# Nanobody changes at the interface with a DNA end protector protein

The target is DNA end protector protein (T4 gp02-like), possibly a single domain of it.

Target sequence: MDSLKLVKNLIKTKSVEKGQILKPGNLVIFKYNPKDTSVKYDRTPLCLVLRKSKSYTLGINFHWCPIPMRKMLLNAIFRLNKKNIKENKPLDIDWYRIKPMLKKFGFFPIIRLYINSRIYRRAVKIPNENMKQIIETKTETFIGVSAEALYKKALRDSKVSSKSKK

Starting nanobody, numbered sequentially along the chain: EVQLVESGGGLVQPGGSLRLSCAASGRTISTYSMGWFRQAPGQEREFVALIYSSGGNTDYSDSAKGRFTISRDNAKNTVYLQMNSLKPEDTGVYFCAAFYGGGGEALYWGQGTQVTVSS

The two are predicted to dock like this:
């Protein structure tokens, strides 16, 4: 089944209340109702949840993640989580432990903060058996724009002035 | 690095107002989304308000909507939180935070300023 059909079918048949699945280590698709129309938001992000708080969620939006960076995450996180993947459990992700690696390897421009009240009530978790297929699918298939273009924009928006590099 | 210093907290009666300030030093905040978070004793730090790096658009928690206003003055490198109609539930330590553009984990936190709403 191609990735777009798979995702549409999951949304139709497996959507649940978001609080059941917005957990660190889950790959989640949700609708997001942004307030700021001057910034183009991905209204249906494909989000690997890194941290969940009562009022907000942090995650990597894979639509903004270039393929080489996705491969690094698969090697670094999925390989160490083979049992959790087989058992369809959330990946073992501790935000504070992985944060330095994510910063070092350029993930910070695409780590997104989502305000929980702006996430639609129902969302879908990608089953672990489908994660690799979905993560390795080019962003163009889902939203018609390349991940590389979106990452470059995020990097430009995150750059510090030349006087304050640290 | 960026340093964030909050001020303006204090003791206020229910129904009162306070204006919090977050002065940034080290570099300009114009390229960051800036936020206010608060933490009551024994509870998780929670989102209150966000002002985006682009255009000055804002977002608020449900408990802050209609009562609080976040704003920024890039010339003074400062972010404000105007808090009106304060309630005892608003009591806590208020933290300023700076995010990379477009959101993300807060890279810099302030030390916090205490707000106490008590009759």
């Amino acid at each position: 089944m191609d990735s777009l059909k798979l995702v549409k079918n999951l949304i139709k048949t497996k959507s649940v209340e978001k609080g059941q699945i917005l957990k660190p280590g889950n790959l989640v698709i949700f609708k997001y109702n942004p307030k700021d129309t001057s910034v183009k938001y991905d209204r249906t992000p494909l989000c690997l949840v890194l941290r969940k708080s009562k009022s907000y969620t942090l995650g990597i939006n894979f639509h903004w993640c270039p393929i080489p960076m996705r491969k690094m995450l698969l090697n670094a996180i999925f390989r160490l989580n083979k049992k959790n993947i087989k058992e369809n459990k959330p990946l073992d992700i501790d935000w504070y432990r992985i944060k330095p690696m994510l910063k070092k390897f350029g993930f910070f421009p695409i780590i997104r903060l989502y305000i929980n009240s702006r996430i639609y009530r129902r969302a879908v978790k990608i089953p672990n058996e489908n994660m690799k297929q979905i993560i390795e699918t080019k962003t163009e298939t889902f939203i018609g724009v390349s991940a590389e273009a979106l990452y470059k924009k995020a990097l430009r928006d995150s750059k510090v002035s030349s006087k304050s590099k640290k | 690095e960026v340093q964030l210093v909050e001020s303006g907290g204090g003791l206020v009666q229910p129904g009162g107002s306070l204006r919090l300030s977050c002065a940034a030093s080290g570099r300009t905040i114009s390229t960051y989304s800036m936020g206010w978070f608060r933490q009551a004793p024994g509870q998780e730090r929670e989102f209150v308000a966000l002002i985006y790096s682009s255009g000055g658009n804002t977002d608020y928690s449900d408990s802050a909507k209609g009562r609080f206003t976040i704003s920024r003055d890039n010339a003074k490198n400062t972010v404000y939180l105007q808090m009106n109609s304060l309630k005892p539930e608003d009591t806590g330590v208020y933290f300023c935070a700076a995010f990379y553009g477009g959101g993300g984990e807060a890279l810099y936190w302030g030390q916090g300023t205490q707000v106490t709403v008590s009759s």

All structures and binding effects described here are computed predictions, not measurements.

## The CDR2 and CDR3 loops

The binder bearing asparagine 57 to histidine, glycine 102 to alanine and leucine 107 to glycine is predicted to underperform the baseline, here the starting nanobody. Originally, Asn57 in CDR2 grazes target Thr37, Gly102 in CDR3 grazes target Arg112, and Leu107 makes no consistent contact. The design cannot be placed reliably on the target, and these faint contacts do not explain why.

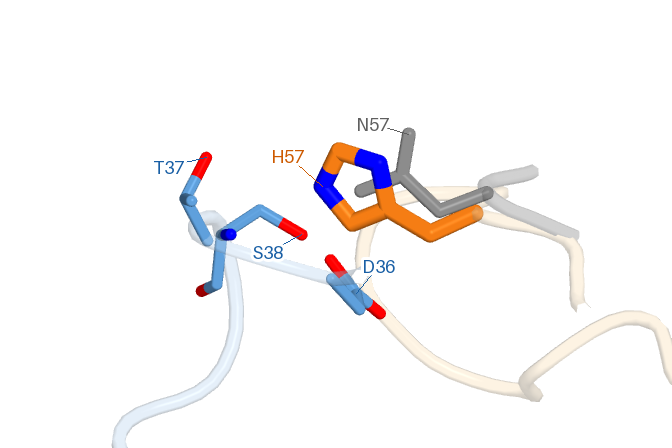
Asparagine 57 to histidine is overlaid on the earlier pose near target Asp36, Thr37 and Ser38, with the old side chain gray, the new one orange and target residues blue. Each close-up shows one of several predicted models, with close polar atoms joined by dashes; the text goes by what most predictions agree on, which may be fewer bonds.

Changing tyrosine 100 to phenylalanine gives a predicted regression from the baseline. Tyr100 in CDR3 rests against target Ser158, whereas the phenylalanine design has no dependable pose. Only a hydroxyl is removed, which suggests that this position benefits from a polar tip.

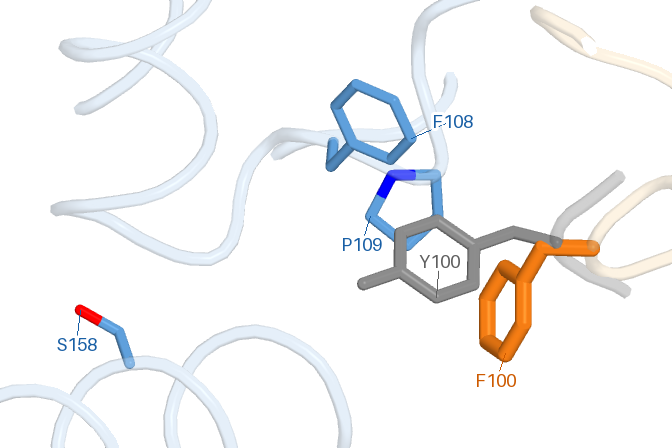
Tyrosine 100 to phenylalanine is shown with target Phe108, Pro109 and Ser158.

Changing glutamate 105 to phenylalanine likely makes the binder neither tighter nor looser than the baseline. Glu105 in CDR3 lies against target Trp95 and forms a salt bridge with target Lys99. Phenylalanine gives up the bridge but contacts target Trp95, Lys99, Phe108 and Ile111, so added nonpolar packing may roughly offset the lost charge pair. Glutamate stays.

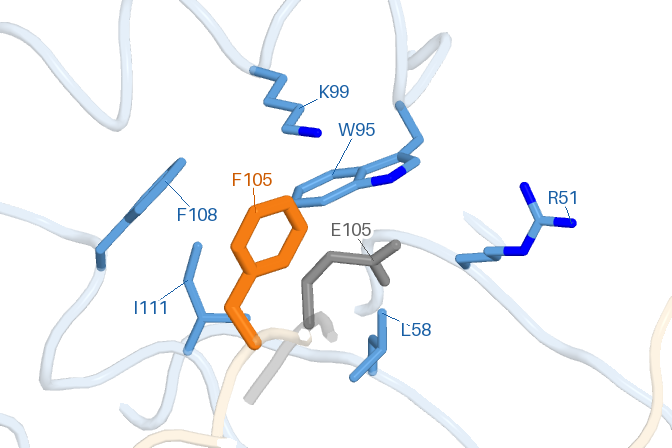
Glutamate 105 to phenylalanine is shown with target Trp95, Lys99, Phe108 and Ile111.

The binder bearing tyrosine 52 to leucine, aspartate 59 to glutamate and glycine 101 to threonine is predicted to fall far below the baseline. In CDR2, Tyr52 leans on target Asp36, while Asp59 contacts target Lys35 and Ile115 and forms a salt bridge with target Arg118. Gly101 in CDR3 only brushes target Arg112. No reliable pose emerges after the changes. Removing the ring or lengthening the acid could disturb the CDR2 fit, but neither effect is isolated.

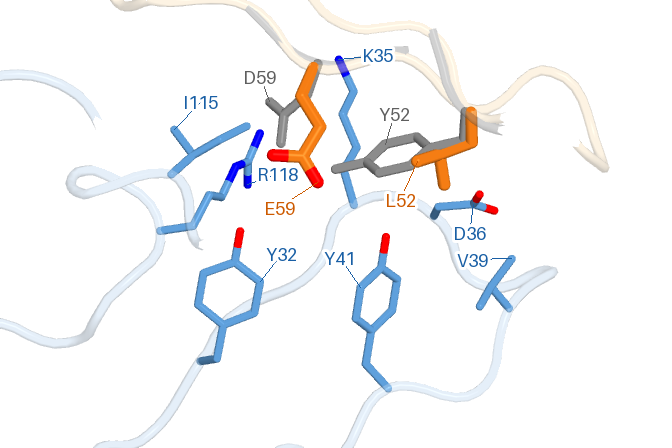
Aspartate 59 to glutamate and tyrosine 52 to leucine are overlaid on the earlier pose near target Lys35, Asp36, Ile115 and Arg118.

Changing aspartate 59 to tyrosine, tyrosine 100 to asparagine and glycine 102 to valine gives a large computed regression. The design removes the acid paired with target Arg118, shortens the side chain beside target Ser158 and adds a branched group near target Arg112. Its placement is uncertain, and the missing salt bridge is only one plausible cause.

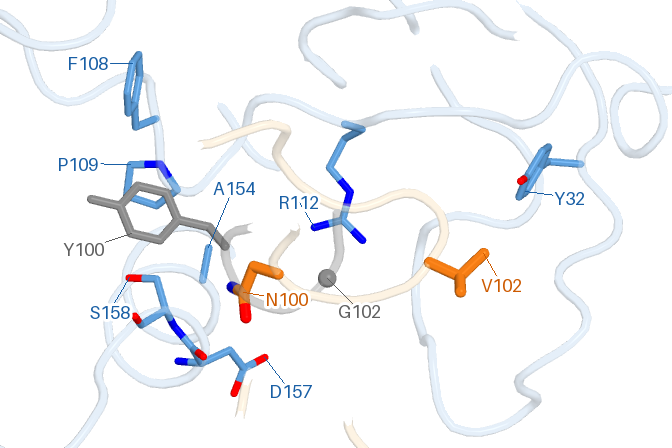
Tyrosine 100 to asparagine and glycine 102 to valine are shown with target Phe108, Arg112, Asp157 and Ser158.

## CDR1 and the middle of CDR3

Changing glycine 26 to asparagine is expected to make the binder looser than the baseline. Gly26 in CDR1 has only glancing contact with target Ser164, and the new design lacks a well-defined pose. So slight a contact does not explain the loss, though the loop may need glycine's backbone freedom.

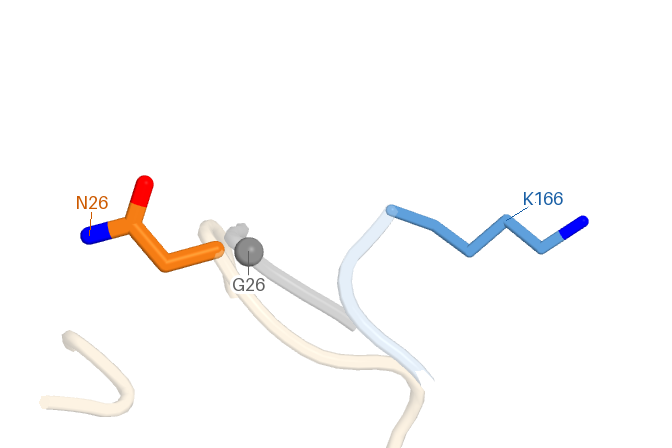
Glycine 26 to asparagine is shown with target Lys166.

The binder bearing arginine 27 to lysine, glycine 102 to arginine and glutamate 105 to isoleucine is predicted to outperform the baseline by a wide margin. In CDR1, Lys27 touches target Ser164 more lightly than arginine does. Arg102 reaches much farther than glycine, forming a salt bridge with target Asp157, a hydrogen bond to target Ser38 and a backbone hydrogen bond to target Arg112. It also meets target Val39 and approaches the like charge of target Lys153. Ile105 gives up the salt bridge to target Lys99 and settles against target Trp95, Phe108 and Ile111, a nonpolar patch suited to its branched hydrocarbon.

The pose shifts too, bringing binder Tyr32 against target Ser161, binder Glu46 against target Lys54, and binder Asp62 into a hydrogen bond with target Ser117. No single change can take the credit, and all three enter the new baseline.

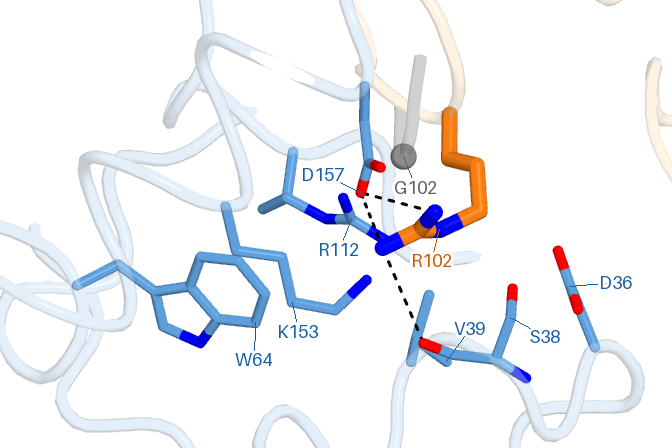
Glycine 102 to arginine is shown with target Ser38, Val39, Arg112, Lys153 and Asp157.

Changing isoleucine 105 to serine gives a large predicted regression from this baseline. Small, polar serine is ill suited to covering target Trp95, Phe108 and Ile111, and the design finds no reliable placement. The result suggests that this pose depends on filling the patch.

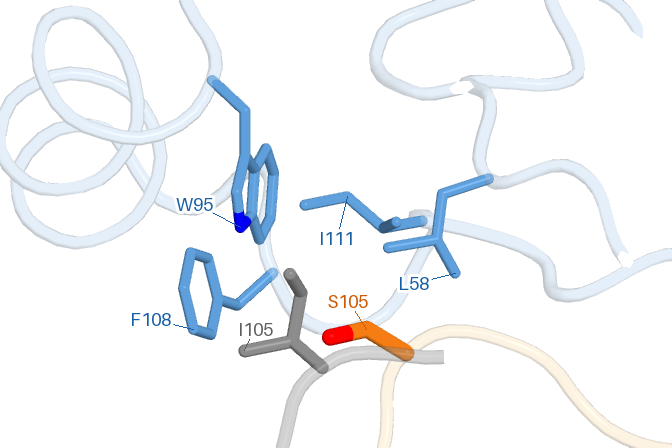
Isoleucine 105 to serine is shown with target Leu58, Trp95, Phe108 and Ile111.

## Around target Asp36

Changing tyrosine 52 to isoleucine is expected to make the binder far looser than the baseline. The tyrosine lies against target Asp36, which isoleucine scarcely reaches. Binder Asn57 gains a hydrogen bond to that aspartate, but binder Arg102 loses its bond to target Ser38, and binder Lys65 nears the like-charged target Arg118. A shorter, branched side chain appears to be a poor substitute for the ring's reach and flat surface.

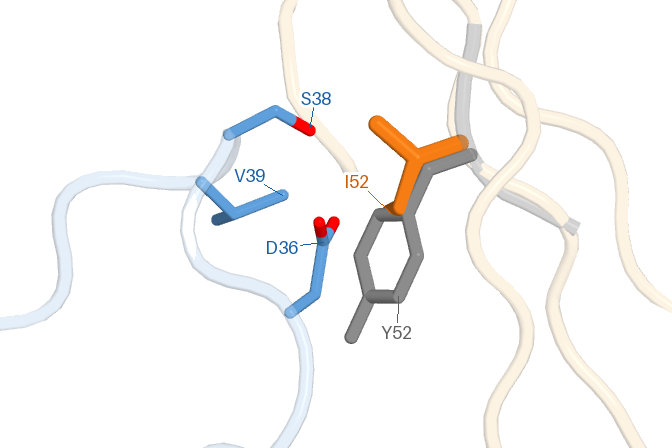
Tyrosine 52 to isoleucine is shown with target Asp36, Ser38 and Val39.

The binder bearing tyrosine 52 to phenylalanine, threonine 58 to glutamine and glycine 101 to leucine is predicted to perform far below the baseline. The changes remove a hydroxyl from the ring beside target Asp36, enlarge a CDR2 residue that grazes target Lys35, and add bulk where CDR3 skims target Asp157 and Ser158. With the changes combined and no trustworthy pose, the cost of losing the hydroxyl remains unknown.

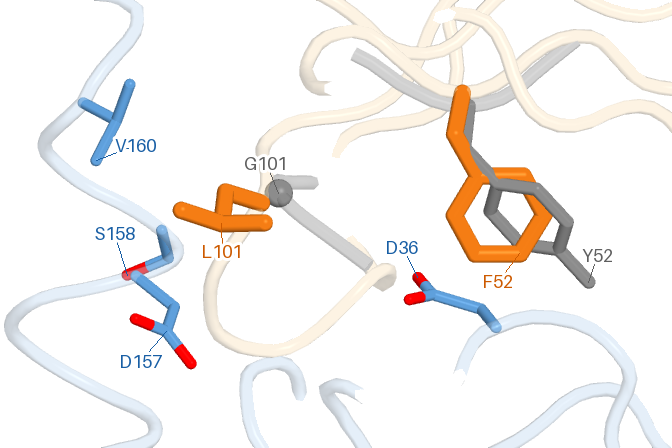
Glycine 101 to leucine and tyrosine 52 to phenylalanine are overlaid on the earlier pose near target Asp36, Asp157, Ser158 and Val160.

## Along CDR3

Changing glycine 103 to proline gives a computed improvement on the baseline. Gly103 only brushes target Ile111 and Arg112, whereas Pro103 sits against Leu113 in a target strand and forms a backbone-to-backbone hydrogen bond with it. Proline's ring restricts the backbone and may hold the loop in a shape that suits this strand. Elsewhere, binder Leu50 meets target Ile115, and binder Tyr52 and Thr58 engage target Lys35, while binder Asp62 loses its bond to target Ser117. Proline is carried forward.

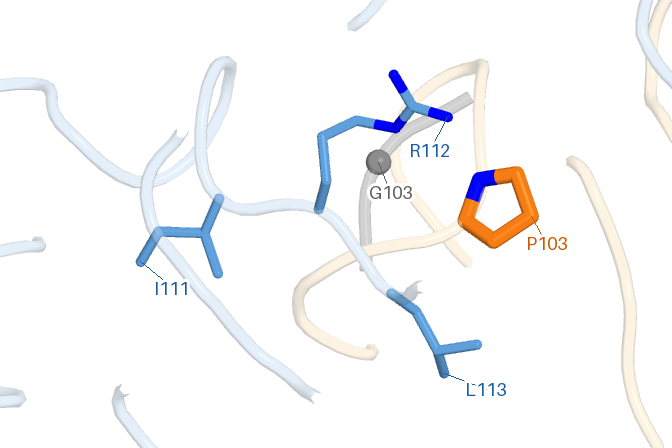
Glycine 103 to proline is shown with target Ile111, Arg112 and Leu113.

Changing tyrosine 100 to arginine is expected to make the binder tighter than the baseline. Tyr100 here contacts target Phe108 and Ser158, while arginine lies against target Val160 instead. Binder Arg102 gains a salt bridge with target Asp42, and binder Leu50 leaves target Ile115. Together with the phenylalanine result, this suggests a preference for a long side chain with a polar end, although the gain may be indirect. Arg100 joins the baseline.

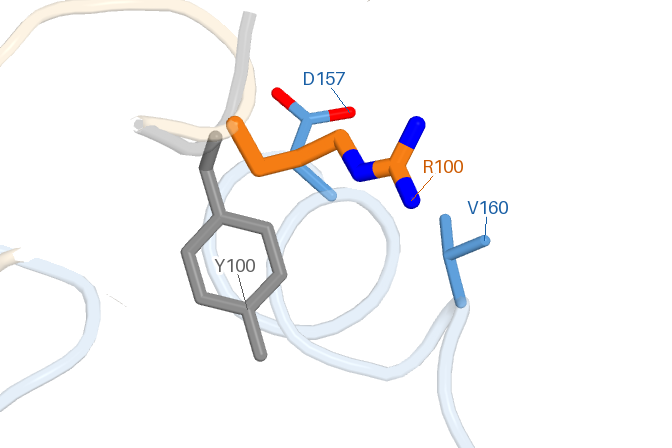
Tyrosine 100 to arginine is shown near target Asp157 and Val160, with the old binder overlaid on the new pose.

The binder bearing tyrosine 108 to threonine is predicted to perform like the baseline. Binder Tyr108, at the end of CDR3, only grazes target Ser161, and threonine makes no persistent contact. The ring seems to contribute little to the interface, and the baseline keeps its tyrosine.

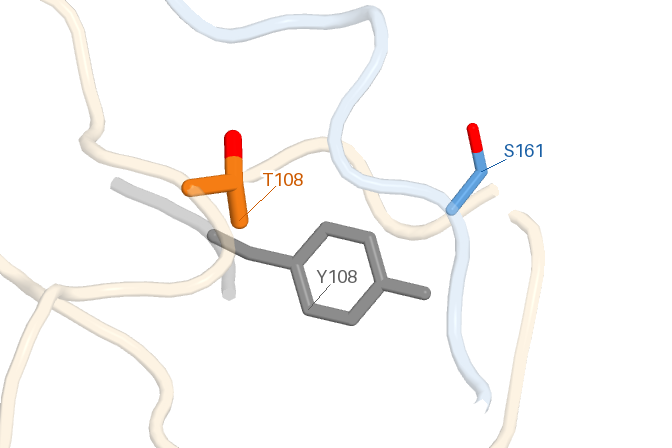
Tyrosine 108 to threonine is shown with target Ser161.

Changing isoleucine 105 to serine, now alongside Pro103 and Arg100, gives a large predicted regression. Isoleucine still covers target Trp95, Phe108 and Ile111, and the serine design again cannot be placed with confidence. The gains elsewhere in CDR3 apparently cannot replace this nonpolar contact.

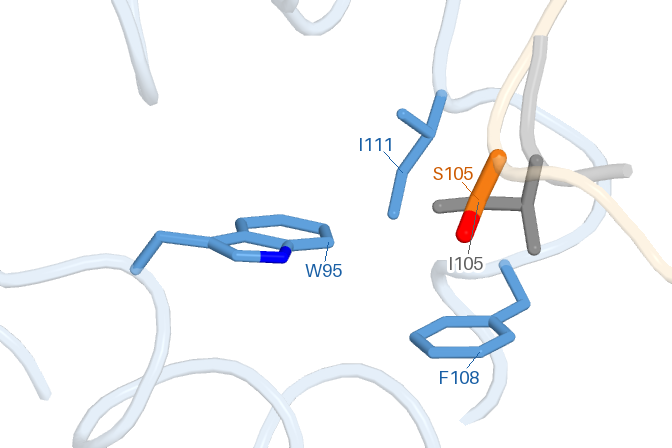
Isoleucine 105 to serine is shown with target Trp95, Phe108 and Ile111.

Changing glycine 104 to alanine is expected to make the binder looser than the baseline. Gly104 lightly touches target Leu58, Ile111, Arg112 and Leu113. Alanine keeps these faint contacts except for Leu58, and neighboring Pro103 gains packing against target Leu113. The contacts do not explain the loss, but a methyl group might strain the backbone next to proline.

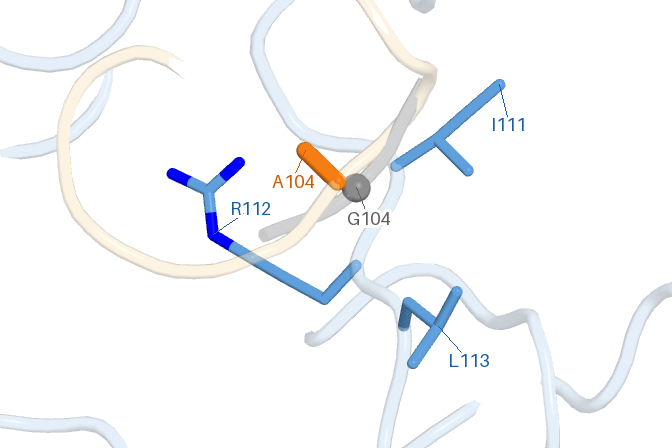
Glycine 104 to alanine is shown with target Ile111, Arg112 and Leu113.

## The target segment from Lys35 to Asp42

The binder bearing tyrosine 52 to lysine is predicted to underperform the baseline by a wide margin. Tyr52 now lies against both Lys35 and Asp36 of the target, and the lysine design has no reliable pose. Lysine could in principle pair with the aspartate, but it would also sit near a like charge. As with isoleucine, loss of the ring is a plausible cause.

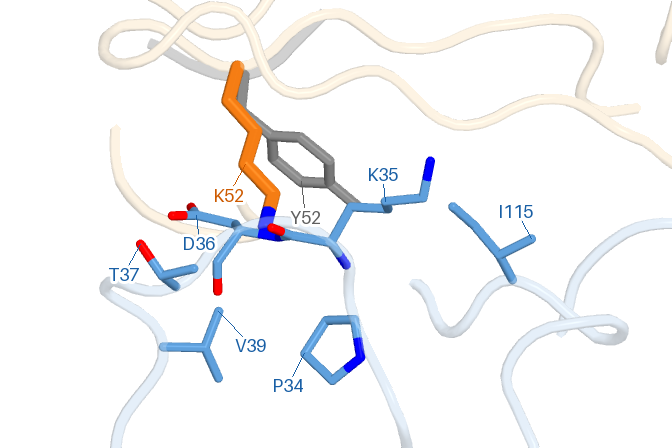
Tyrosine 52 to lysine is overlaid on the earlier pose near target Lys35, Asp36 and Val39.

Changing arginine 102 to serine gives essentially no predicted change from the baseline. Arg102 contacts target Val39, Asp42 and Arg112, forming a salt bridge with the aspartate while lying close to the arginine's positive charge. Serine instead forms a hydrogen bond to target Arg112. That bond and the relief of repulsion may balance the lost bridge. Arginine is retained.

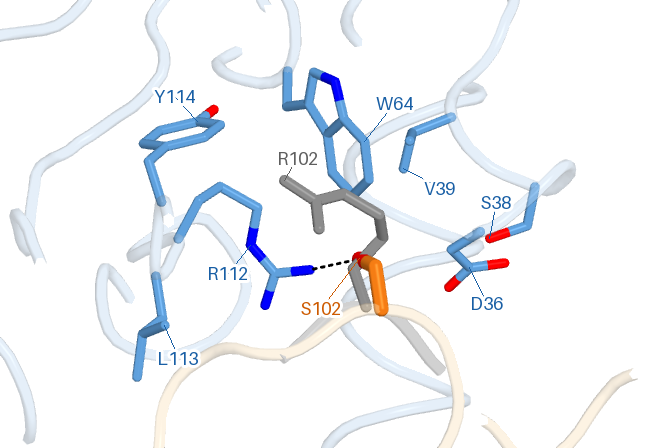
Arginine 102 to serine is shown with target Ser38, Val39 and Arg112.

## The whole interface

The best design carries arginine 27 to lysine, tyrosine 100 to arginine, glycine 102 to arginine, glycine 103 to proline and glutamate 105 to isoleucine. It is predicted to perform far better than the starting nanobody, and its interface is modelled with confidence.

Final sequence: EVQLVESGGGLVQPGGSLRLSCAASGKTISTYSMGWFRQAPGQEREFVALIYSSGGNTDYSDSAKGRFTISRDNAKNTVYLQMNSLKPEDTGVYFCAAFRGRPGIALYWGQGTQVTVSS

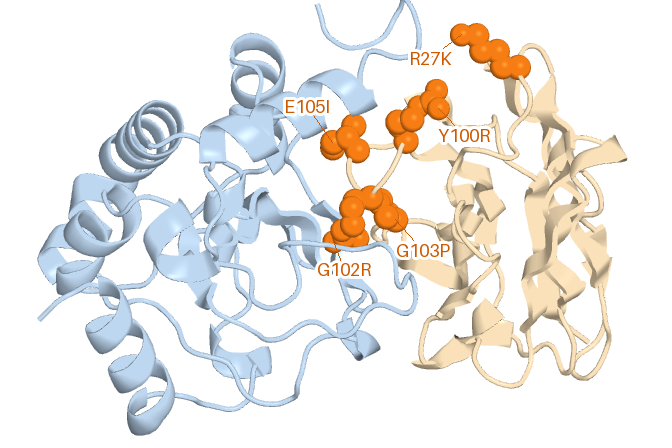
The final complex is shown with the target pale blue, the binder pale orange and the side chains that differ from the start as orange spheres.

In CDR3, the predictions favor isoleucine at 105 against target Trp95, Phe108 and Ile111. Nonpolar character alone may not suffice, since phenylalanine only matches glutamate in the starting design. They also favor proline at 103 beside target Leu113, glycine at 104, and a long, polar-tipped arginine at 100. Position 102 accepts arginine or serine, and position 108 accepts tyrosine or threonine.

In CDR2, the predictions favor tyrosine at 52 against target Lys35 and Asp36. Keeping Asp59 paired with target Arg118 also looks prudent, although it is only changed in combination. The unchanged framework completes the modelled interface: Phe37 and Phe47 cover target Tyr56, Leu113 and Ile115, Glu44 pairs with target Arg51, and Glu46 forms hydrogen bonds with the target loop from Ser53 to Ser55.

The predictions disfavor serine at binder position 105, isoleucine or lysine at 52, phenylalanine at 100, alanine at 104 and asparagine at 26. Those last two suggest caution in replacing a loop glycine, even one that hardly contacts the target.